Interviewer: The target is a DUF3958 family protein from Carnobacterium, possibly one domain of it: MINKTVEEATYELRQITEQLDDNRRAFTEHYRKKDDVSVIFQEVTQSFHEDKEIWKEGEMRYKSDSIFDEVSSCQSKFWNQYEDDLDELEREHSDLYQKETDLMTEKKELLEKETTK

The starting minibinder is: MPLPDLTEDELEEEFEIELGEELVITQFAYDLFTGNGAAELDATLRAYRRRRRRRLRAARRRRR

The two are predicted to dock like this:
Amino acid sequence: MINKTVEEATYELRQITEQLDDNRRAFTEHYRKKDDVSVIFQEVTQSFHEDKEIWKEGEMRYKSDSIFDEVSSCQSKFWNQYEDDLDELEREHSDLYQKETDLMTEKKELLEKETTK
Amino acid sequence: MPLPDLTEDELEEEFEIELGEELVITQFAYDLFTGNGAAELDATLRAYRRRRRRRLRAARRRRR
């Protein structure tokens, strides 16, 4: 309400800056996961395409198609979860940015109050 | 010995193992990048790649 000092606001701003740095690192790691997983998924998908030329029909063709359906479903599930996690990181960033902006305004007002007295 | 010893039945068996490895690799890719089981994923990927290269080489010789 009214008792926050410039020193307290400064400390809170340092904490929010640290949290924004953590959030930035989480984005970087999240994009790294995307790149690494994409390489693996592409390798697996290419293998299934090549196998169509070897096993064109019969039991092995059927087994390959059945597994590929499961693989494709898992890949889709991964990307859905990836997008949900990315959305959470973006929401966290927006919340931290708003808190930083509010605290900067509060600190400015506290500094003006101190210098006018 | 001029050729690998993989029979047609052995080629099919290797392929079935590969299909299982591909599914496991796919299922754990996301969770393993959180630090859990990365060594097991890496080992499985290496075994899968080695197995597949051997099978594809042997399959080419049989087709020709």

Designer: All structures and changes in binding here are computed predictions, unconfirmed by measurement.

Interviewer: The first trial pairs L23F with Y30K in the binder's first helix. Leu23 packs against the target's Glu70 and Val71, while Tyr30 rests on target Phe78 and hydrogen-bonds to Asp85. What happens?

Designer: The modelled interaction gets much weaker, and no reliable bound arrangement emerges. A bulkier ring at 23 or a charge beside Phe78 could be responsible, but the effects cannot be separated. The starting design remains the incumbent, the best so far.

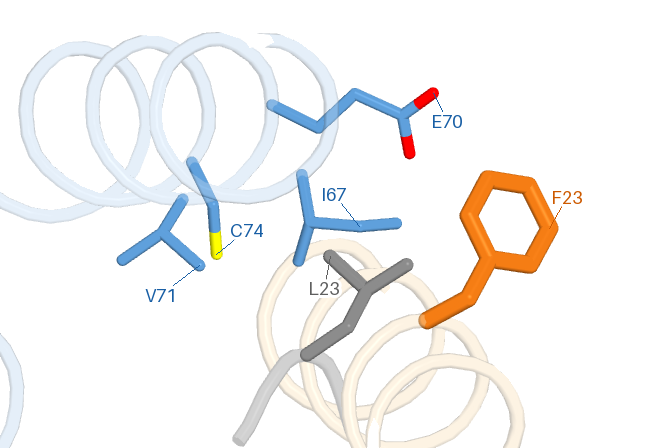
L23F near target Ile67, Glu70, Val71 and Cys74, with the old side chain gray, the new one orange and target residues blue. Throughout, dashed lines are the polar contacts of just the one model drawn; the text goes by what most predictions agree on, which may be fewer bonds.

Interviewer: What about F15Q? The binder's Phe15 lies against target Asp51, Trp55, Met60 and Ser64.

Designer: It is predicted to bind more weakly and is dropped. Glutamine hydrogen-bonds to Trp55 and still touches Met60, but loses Asp51 and Ser64. The hydrogen bond probably cannot repay the loss of a broad, nonpolar ring.

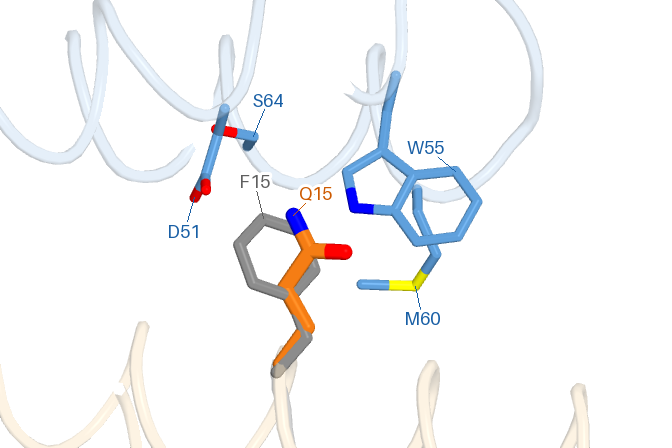
F15Q with target Asp51, Trp55, Met60 and Ser64.

Interviewer: In the binder's second helix, Arg49 forms a salt bridge with target Glu43. How does R49N fare?

Designer: Predicted binding is far weaker, with no trustworthy pose, so Arg49 stays. Asparagine is short and neutral, which suggests that arginine's reach and charge matter here.

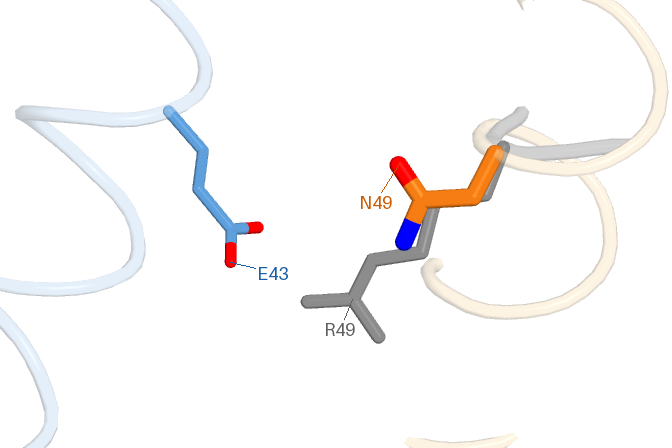
R49N beside target Glu43.

Interviewer: Next come E16M and Y30I. Binder Glu16 touches target Met60 and makes a salt bridge with Lys63, and Tyr30 contacts Phe78 and Asp85.

Designer: The modelled interaction hardly changes, and the incumbent stands. Methionine keeps the packing without the salt bridge. Isoleucine gives up the hydrogen bond but nestles against target Phe41, Cys74 and Phe78. A loss and a gain may be cancelling.

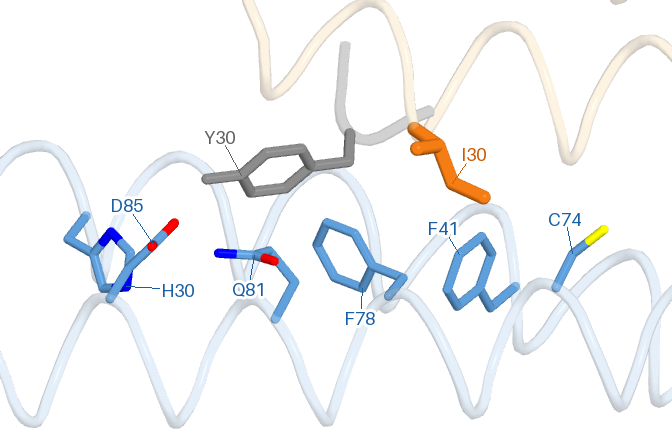
Y30I among target Phe41, Cys74, Phe78 and Asp85.

Interviewer: And E12D, where the binder's Glu12 leans on target Trp55 and Met60?

Designer: That weakens the modelled interaction, so it is discarded. Aspartate keeps the charge but is a carbon shorter and reaches only Met60. Lost reach may contribute, as may aspartate's poorer fit to a helix.

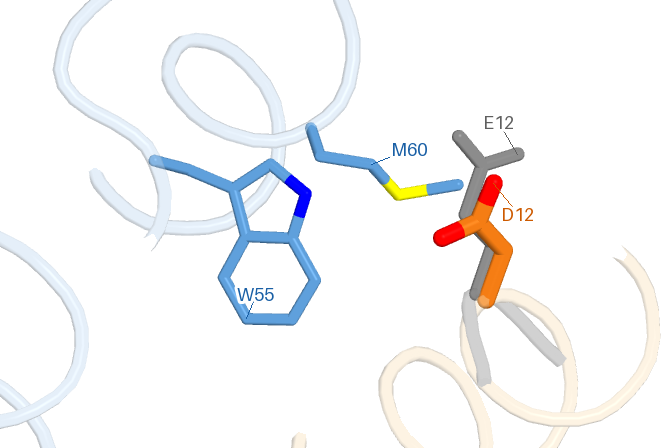
E12D with target Trp55 and Met60.

Interviewer: Binder Glu22 packs against target Val44 and Phe48, close to the similarly charged Asp51. What does E22Q do?

Designer: This variant is predicted to bind more tightly and becomes the incumbent. Glutamine keeps the Val44 contact, though not Phe48, and binder Ala29 now meets target Ile40. The likely benefit is removing repulsion from Asp51 with almost no change in side-chain size.

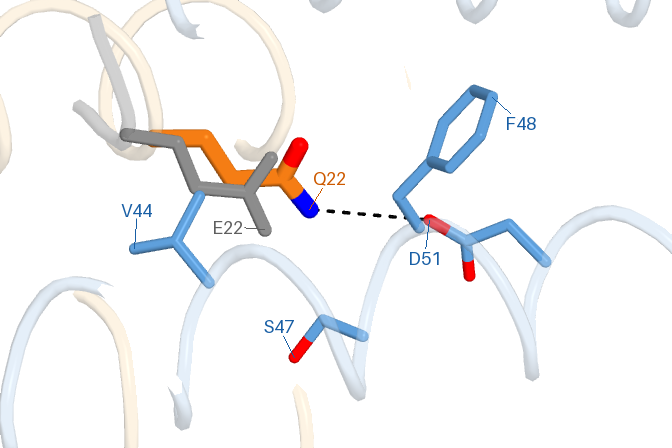
E22Q with target Val44, Ser47, Phe48 and Asp51.

Interviewer: Now take E13R with Y48W. The binder's Glu13 has no lasting target contact, and its Tyr48 hydrogen-bonds to target Ser47.

Designer: Predicted binding is about the same, and neither is kept. Arg13 also stays clear of the target. Trp48 trades the hydrogen bond for packing on target Glu43 and Val44, perhaps an even exchange, while binder Phe15 shifts from target Met60 and Ser64 toward Ile54.

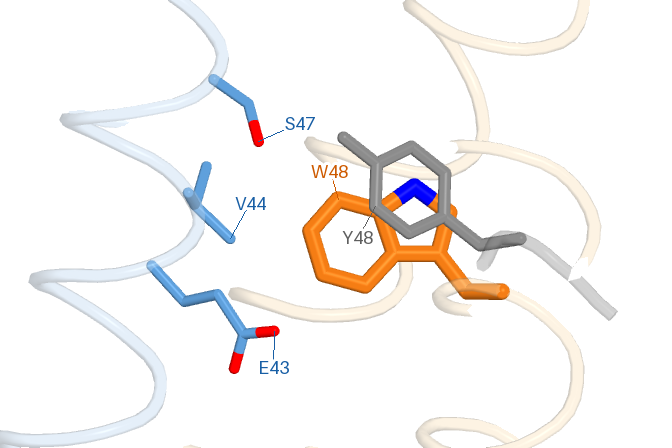
Y48W with target Glu43, Val44 and Ser47.

Interviewer: What about E16W, replacing the binder glutamate that touches target Met60 and pairs with Lys63?

Designer: The modelled interaction gets weaker, so Glu16 stays. Tryptophan lies against target Glu59 and Met60 but leaves Lys63. Its extra surface apparently does not make up for the charge pair.

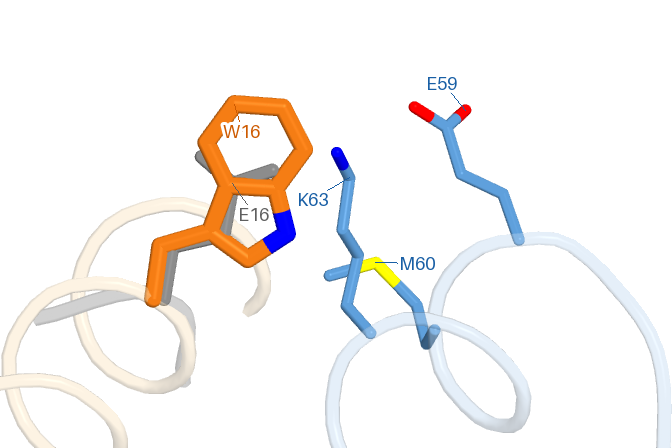
E16W with target Glu59, Met60 and Lys63.

Interviewer: The next trial combines E12S and T26S. In the incumbent, Glu12 touches target Met60, and Thr26 sits against target Phe41, Val71 and Cys74.

Designer: There is no clear change in predicted binding, and the incumbent holds. Ser12 only grazes Trp55 and Met60, while Ser26 keeps Phe41 and Val71. New packing by binder Glu8 and Leu11 on Trp55 may offset the losses. Since serine is tolerated in this pair, length alone is unlikely to explain the Asp12 result.

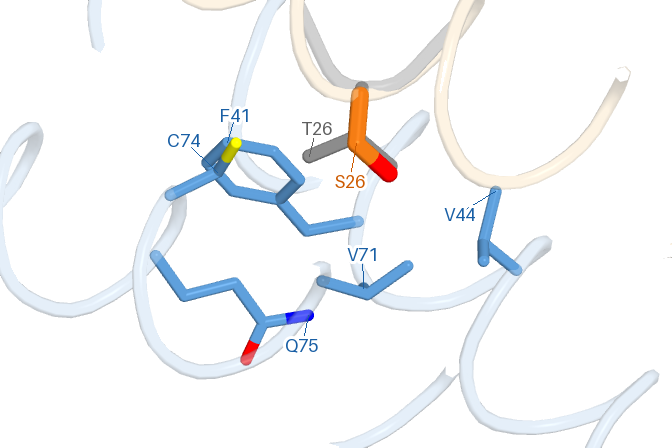
T26S with target Phe41, Val71 and Cys74.

Interviewer: Suppose L23F comes with R63L. Leu23 contacts target Glu70 and Val71, and the binder's Arg63, in its tail, has no steady partner.

Designer: The pair is predicted to bind more weakly and is set aside. Phe23 keeps leucine's partners and Leu63 reaches target Ile54, but binder Phe15 loses Asp51, Met60 and Ser64. Either replacement could be at fault. A pose does survive, so Phe23 need not abolish one.

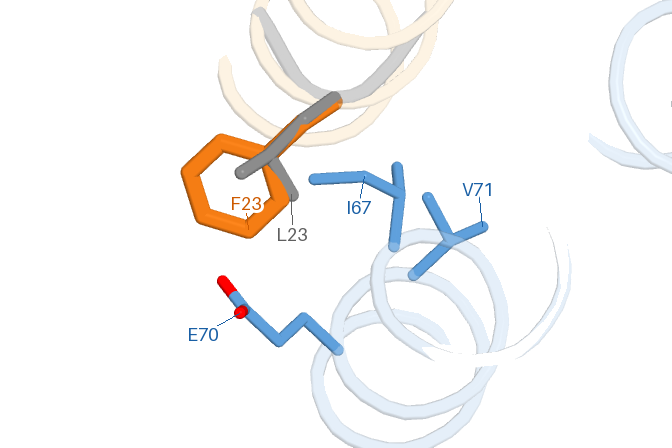
L23F with target Ile67, Glu70 and Val71.

Interviewer: How does E16Y do in place of binder Glu16, with its Met60 packing and Lys63 salt bridge?

Designer: Modelled binding weakens, and the incumbent is unchanged. Tyrosine touches both target residues but cannot form the salt bridge. Together with tryptophan, this suggests that the charge is useful, and that methionine was either easier to accommodate or offset by its accompanying replacement.

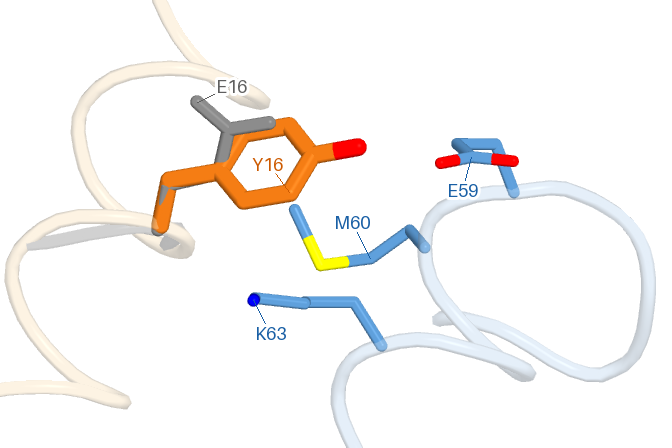
E16Y with target Glu59, Met60 and Lys63.

Interviewer: And R63Y alone, at that binder tail position with no regular target contact?

Designer: A weaker interaction is predicted, so Arg63 stays. Tyrosine packs on target Ile54 and Trp55, yet binder Phe15 loses Met60 and Ser64, and binder Arg55 loses its salt bridge to Asp51. The new contact may pull the binder out of position, although similar shifts were tolerated in other trials.

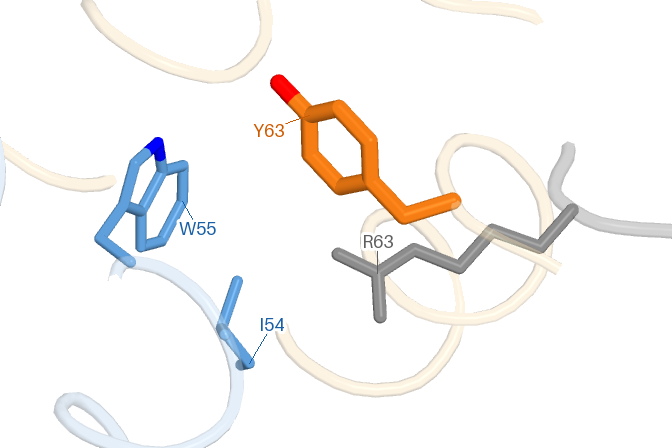
R63Y against target Ile54 and Trp55.

Interviewer: Binder Gln27, in the first helix, only brushes target Cys74. What comes of Q27P?

Designer: The modelled interaction becomes far weaker, with no dependable pose, and the replacement is rejected. Proline lacks the backbone hydrogen a helix needs, so it probably distorts the segment carrying binder Leu23, Thr26 and Tyr30.

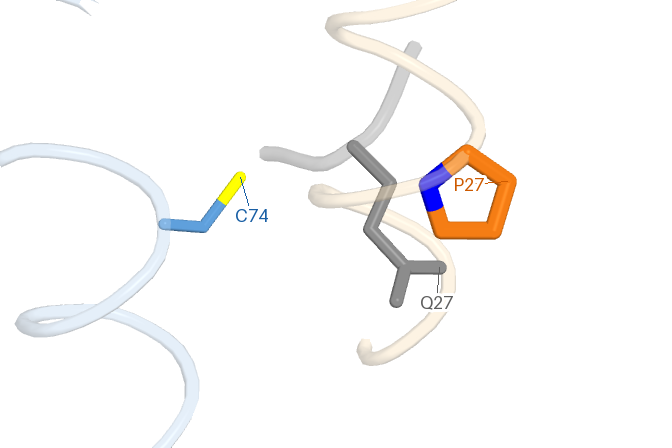
Q27P overlaid on the incumbent's pose, near target Cys74.

Interviewer: What about L41N? Leu41, in the binder's second helix, rests against target Ile40.

Designer: Predicted binding stays roughly level, and the incumbent remains. Asparagine makes no persistent contact, while binder Ile25 picks up target Val44 and Ala29 moves from Ile40 to Phe41. The leucine contact appears dispensable.

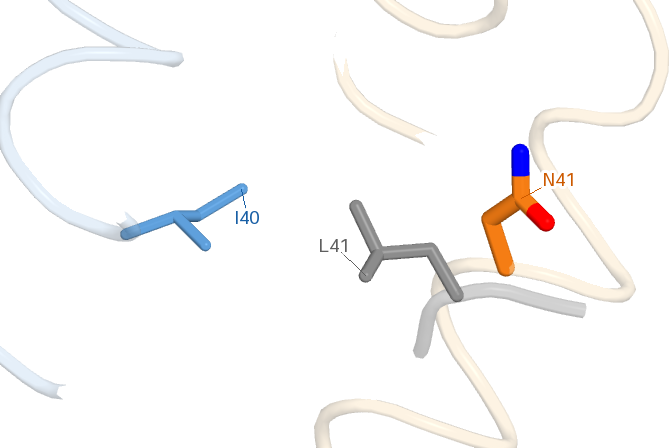
L41N near target Ile40.

Interviewer: Binder Arg52 packs on target Ser47 and forms salt bridges with Glu50 and Asp51. How does R52I turn out?

Designer: It is predicted to bind much more weakly, with no credible placement, so it is dropped. A short, nonpolar side chain cannot pair with those acidic residues, which is the likely cost.

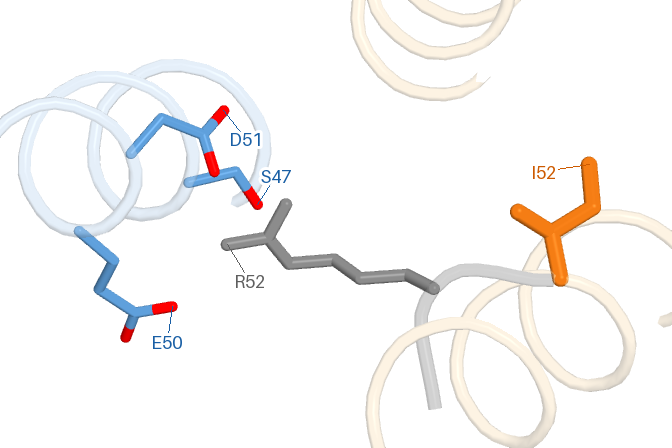
R52I overlaid on the incumbent's pose, with target Ser47, Glu50 and Asp51.

Interviewer: Then there is Y30L. In the incumbent, Tyr30 touches target Cys74, Lys77 and Phe78 and hydrogen-bonds to Gln81.

Designer: The modelled interaction is essentially unchanged, and leucine is not adopted. It retains Lys77 and Phe78, suggesting that nonpolar packing can serve here without tyrosine's hydrogen bond.

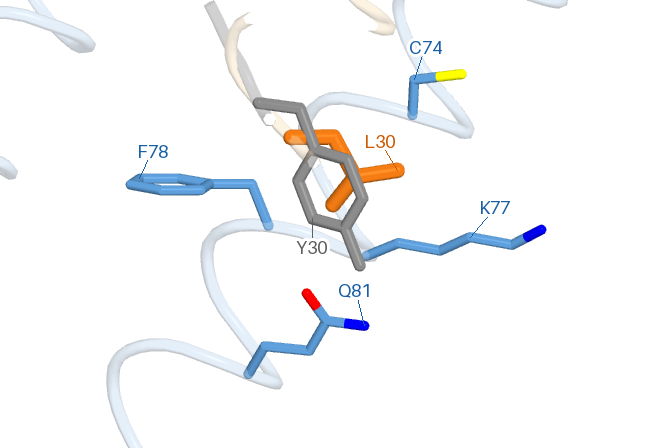
Y30L with target Cys74, Lys77, Phe78 and Gln81.

Interviewer: What does R52W do to the binder arginine that meets target Ser47, Glu50 and Asp51?

Designer: Predicted binding falls sharply, no convincing pose appears, and Arg52 stays. Large tryptophan does as poorly as smaller isoleucine, which points to the missing positive charge more than to size.

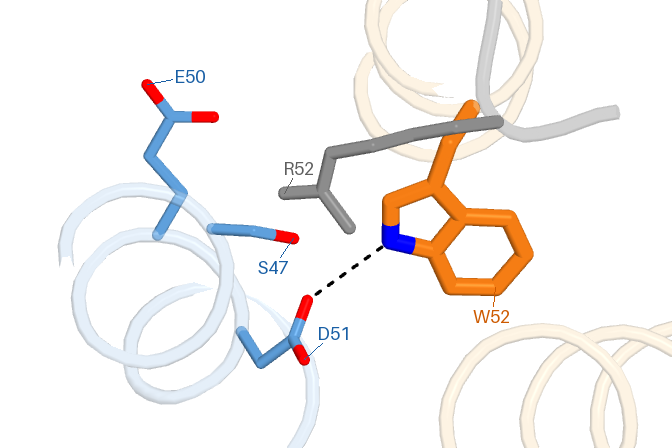
R52W with target Ser47, Glu50 and Asp51.

Interviewer: Consider P4E with Y30I. Binder Pro4 lies in a loop without steady target contact, and Tyr30 meets target Cys74, Lys77, Phe78 and Gln81.

Designer: The modelled interaction gets stronger, and both enter the incumbent alongside Gln22. Glu4 makes no lasting contact, while Ile30 packs on target Phe41, Cys74 and Phe78. Its branched shape may suit that nonpolar patch, since leucine did not reach Phe41. However, Y30I is never tested alone, so the credit belongs to the pair.

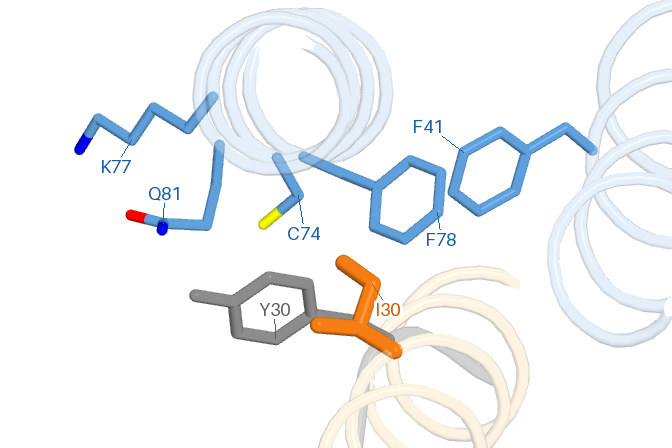
Y30I with target Phe41, Cys74, Lys77, Phe78 and Gln81.

Interviewer: And L32Y? The binder's Leu32, in the first helix, has no consistent contact with the target.

Designer: It is predicted to bind more tightly and becomes the incumbent. Tyrosine packs on target Lys33 and Asp36 and hydrogen-bonds to Asp36, while binder Phe33 gains target Lys34. A longer side chain with a polar tip probably suits this charged edge.

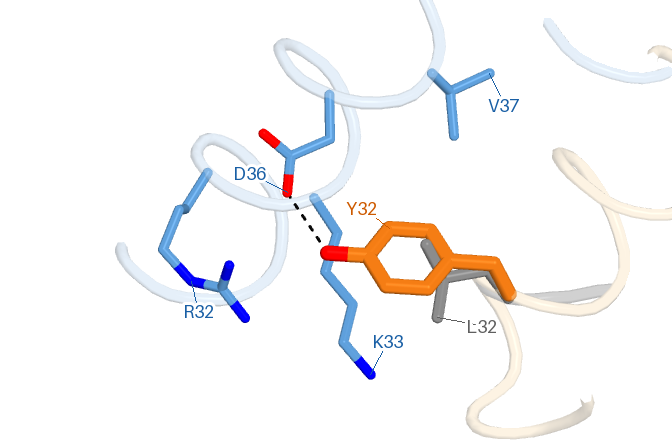
L32Y with target Arg32, Lys33, Asp36 and Val37.

Interviewer: Which design is best overall?

Designer: The one carrying P4E, E22Q, Y30I and L32Y, which is predicted to bind far more tightly than the start: MPLEDLTEDELEEEFEIELGEQLVITQFAIDYFTGNGAAELDATLRAYRRRRRRRLRAARRRRR

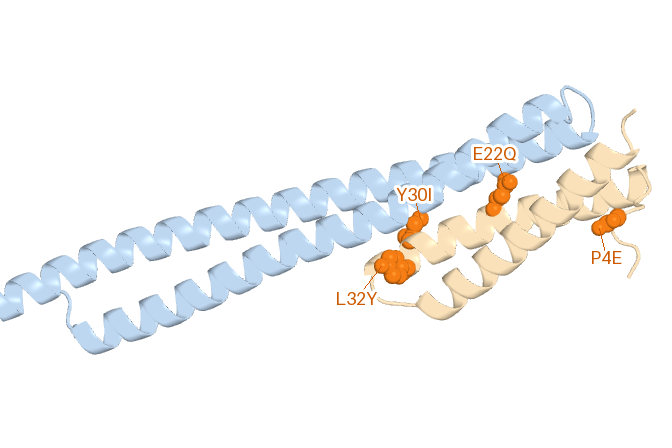
The final complex, with the target pale blue, the binder pale orange and side chains that differ from the start as orange spheres.

Interviewer: What does this target want from a binder?

Designer: The predictions favor an unbroken first helix with a largely nonpolar face. Binder Phe15 covers target Trp55 and Met60, Leu23 meets Val71, and Ile30 fits against Phe41, Cys74 and Phe78. Binder Leu19 and Phe33 extend that face, though neither is varied here.

Around it, they favor matched polar chemistry: binder Glu16 opposite target Lys63, neutral Gln22 near Asp51, and Tyr32 reaching Asp36. On the second helix, Arg49 and Arg52 appear especially important, answering the target's Glu43, Glu50 and Asp51.

They disfavor losing either arginine, proline within the first helix, and negative charge at binder position 22. Glutamine at 15, aspartate at 12 and aromatic rings at 16 or 63 also weaken predicted binding, even where they bring new contacts.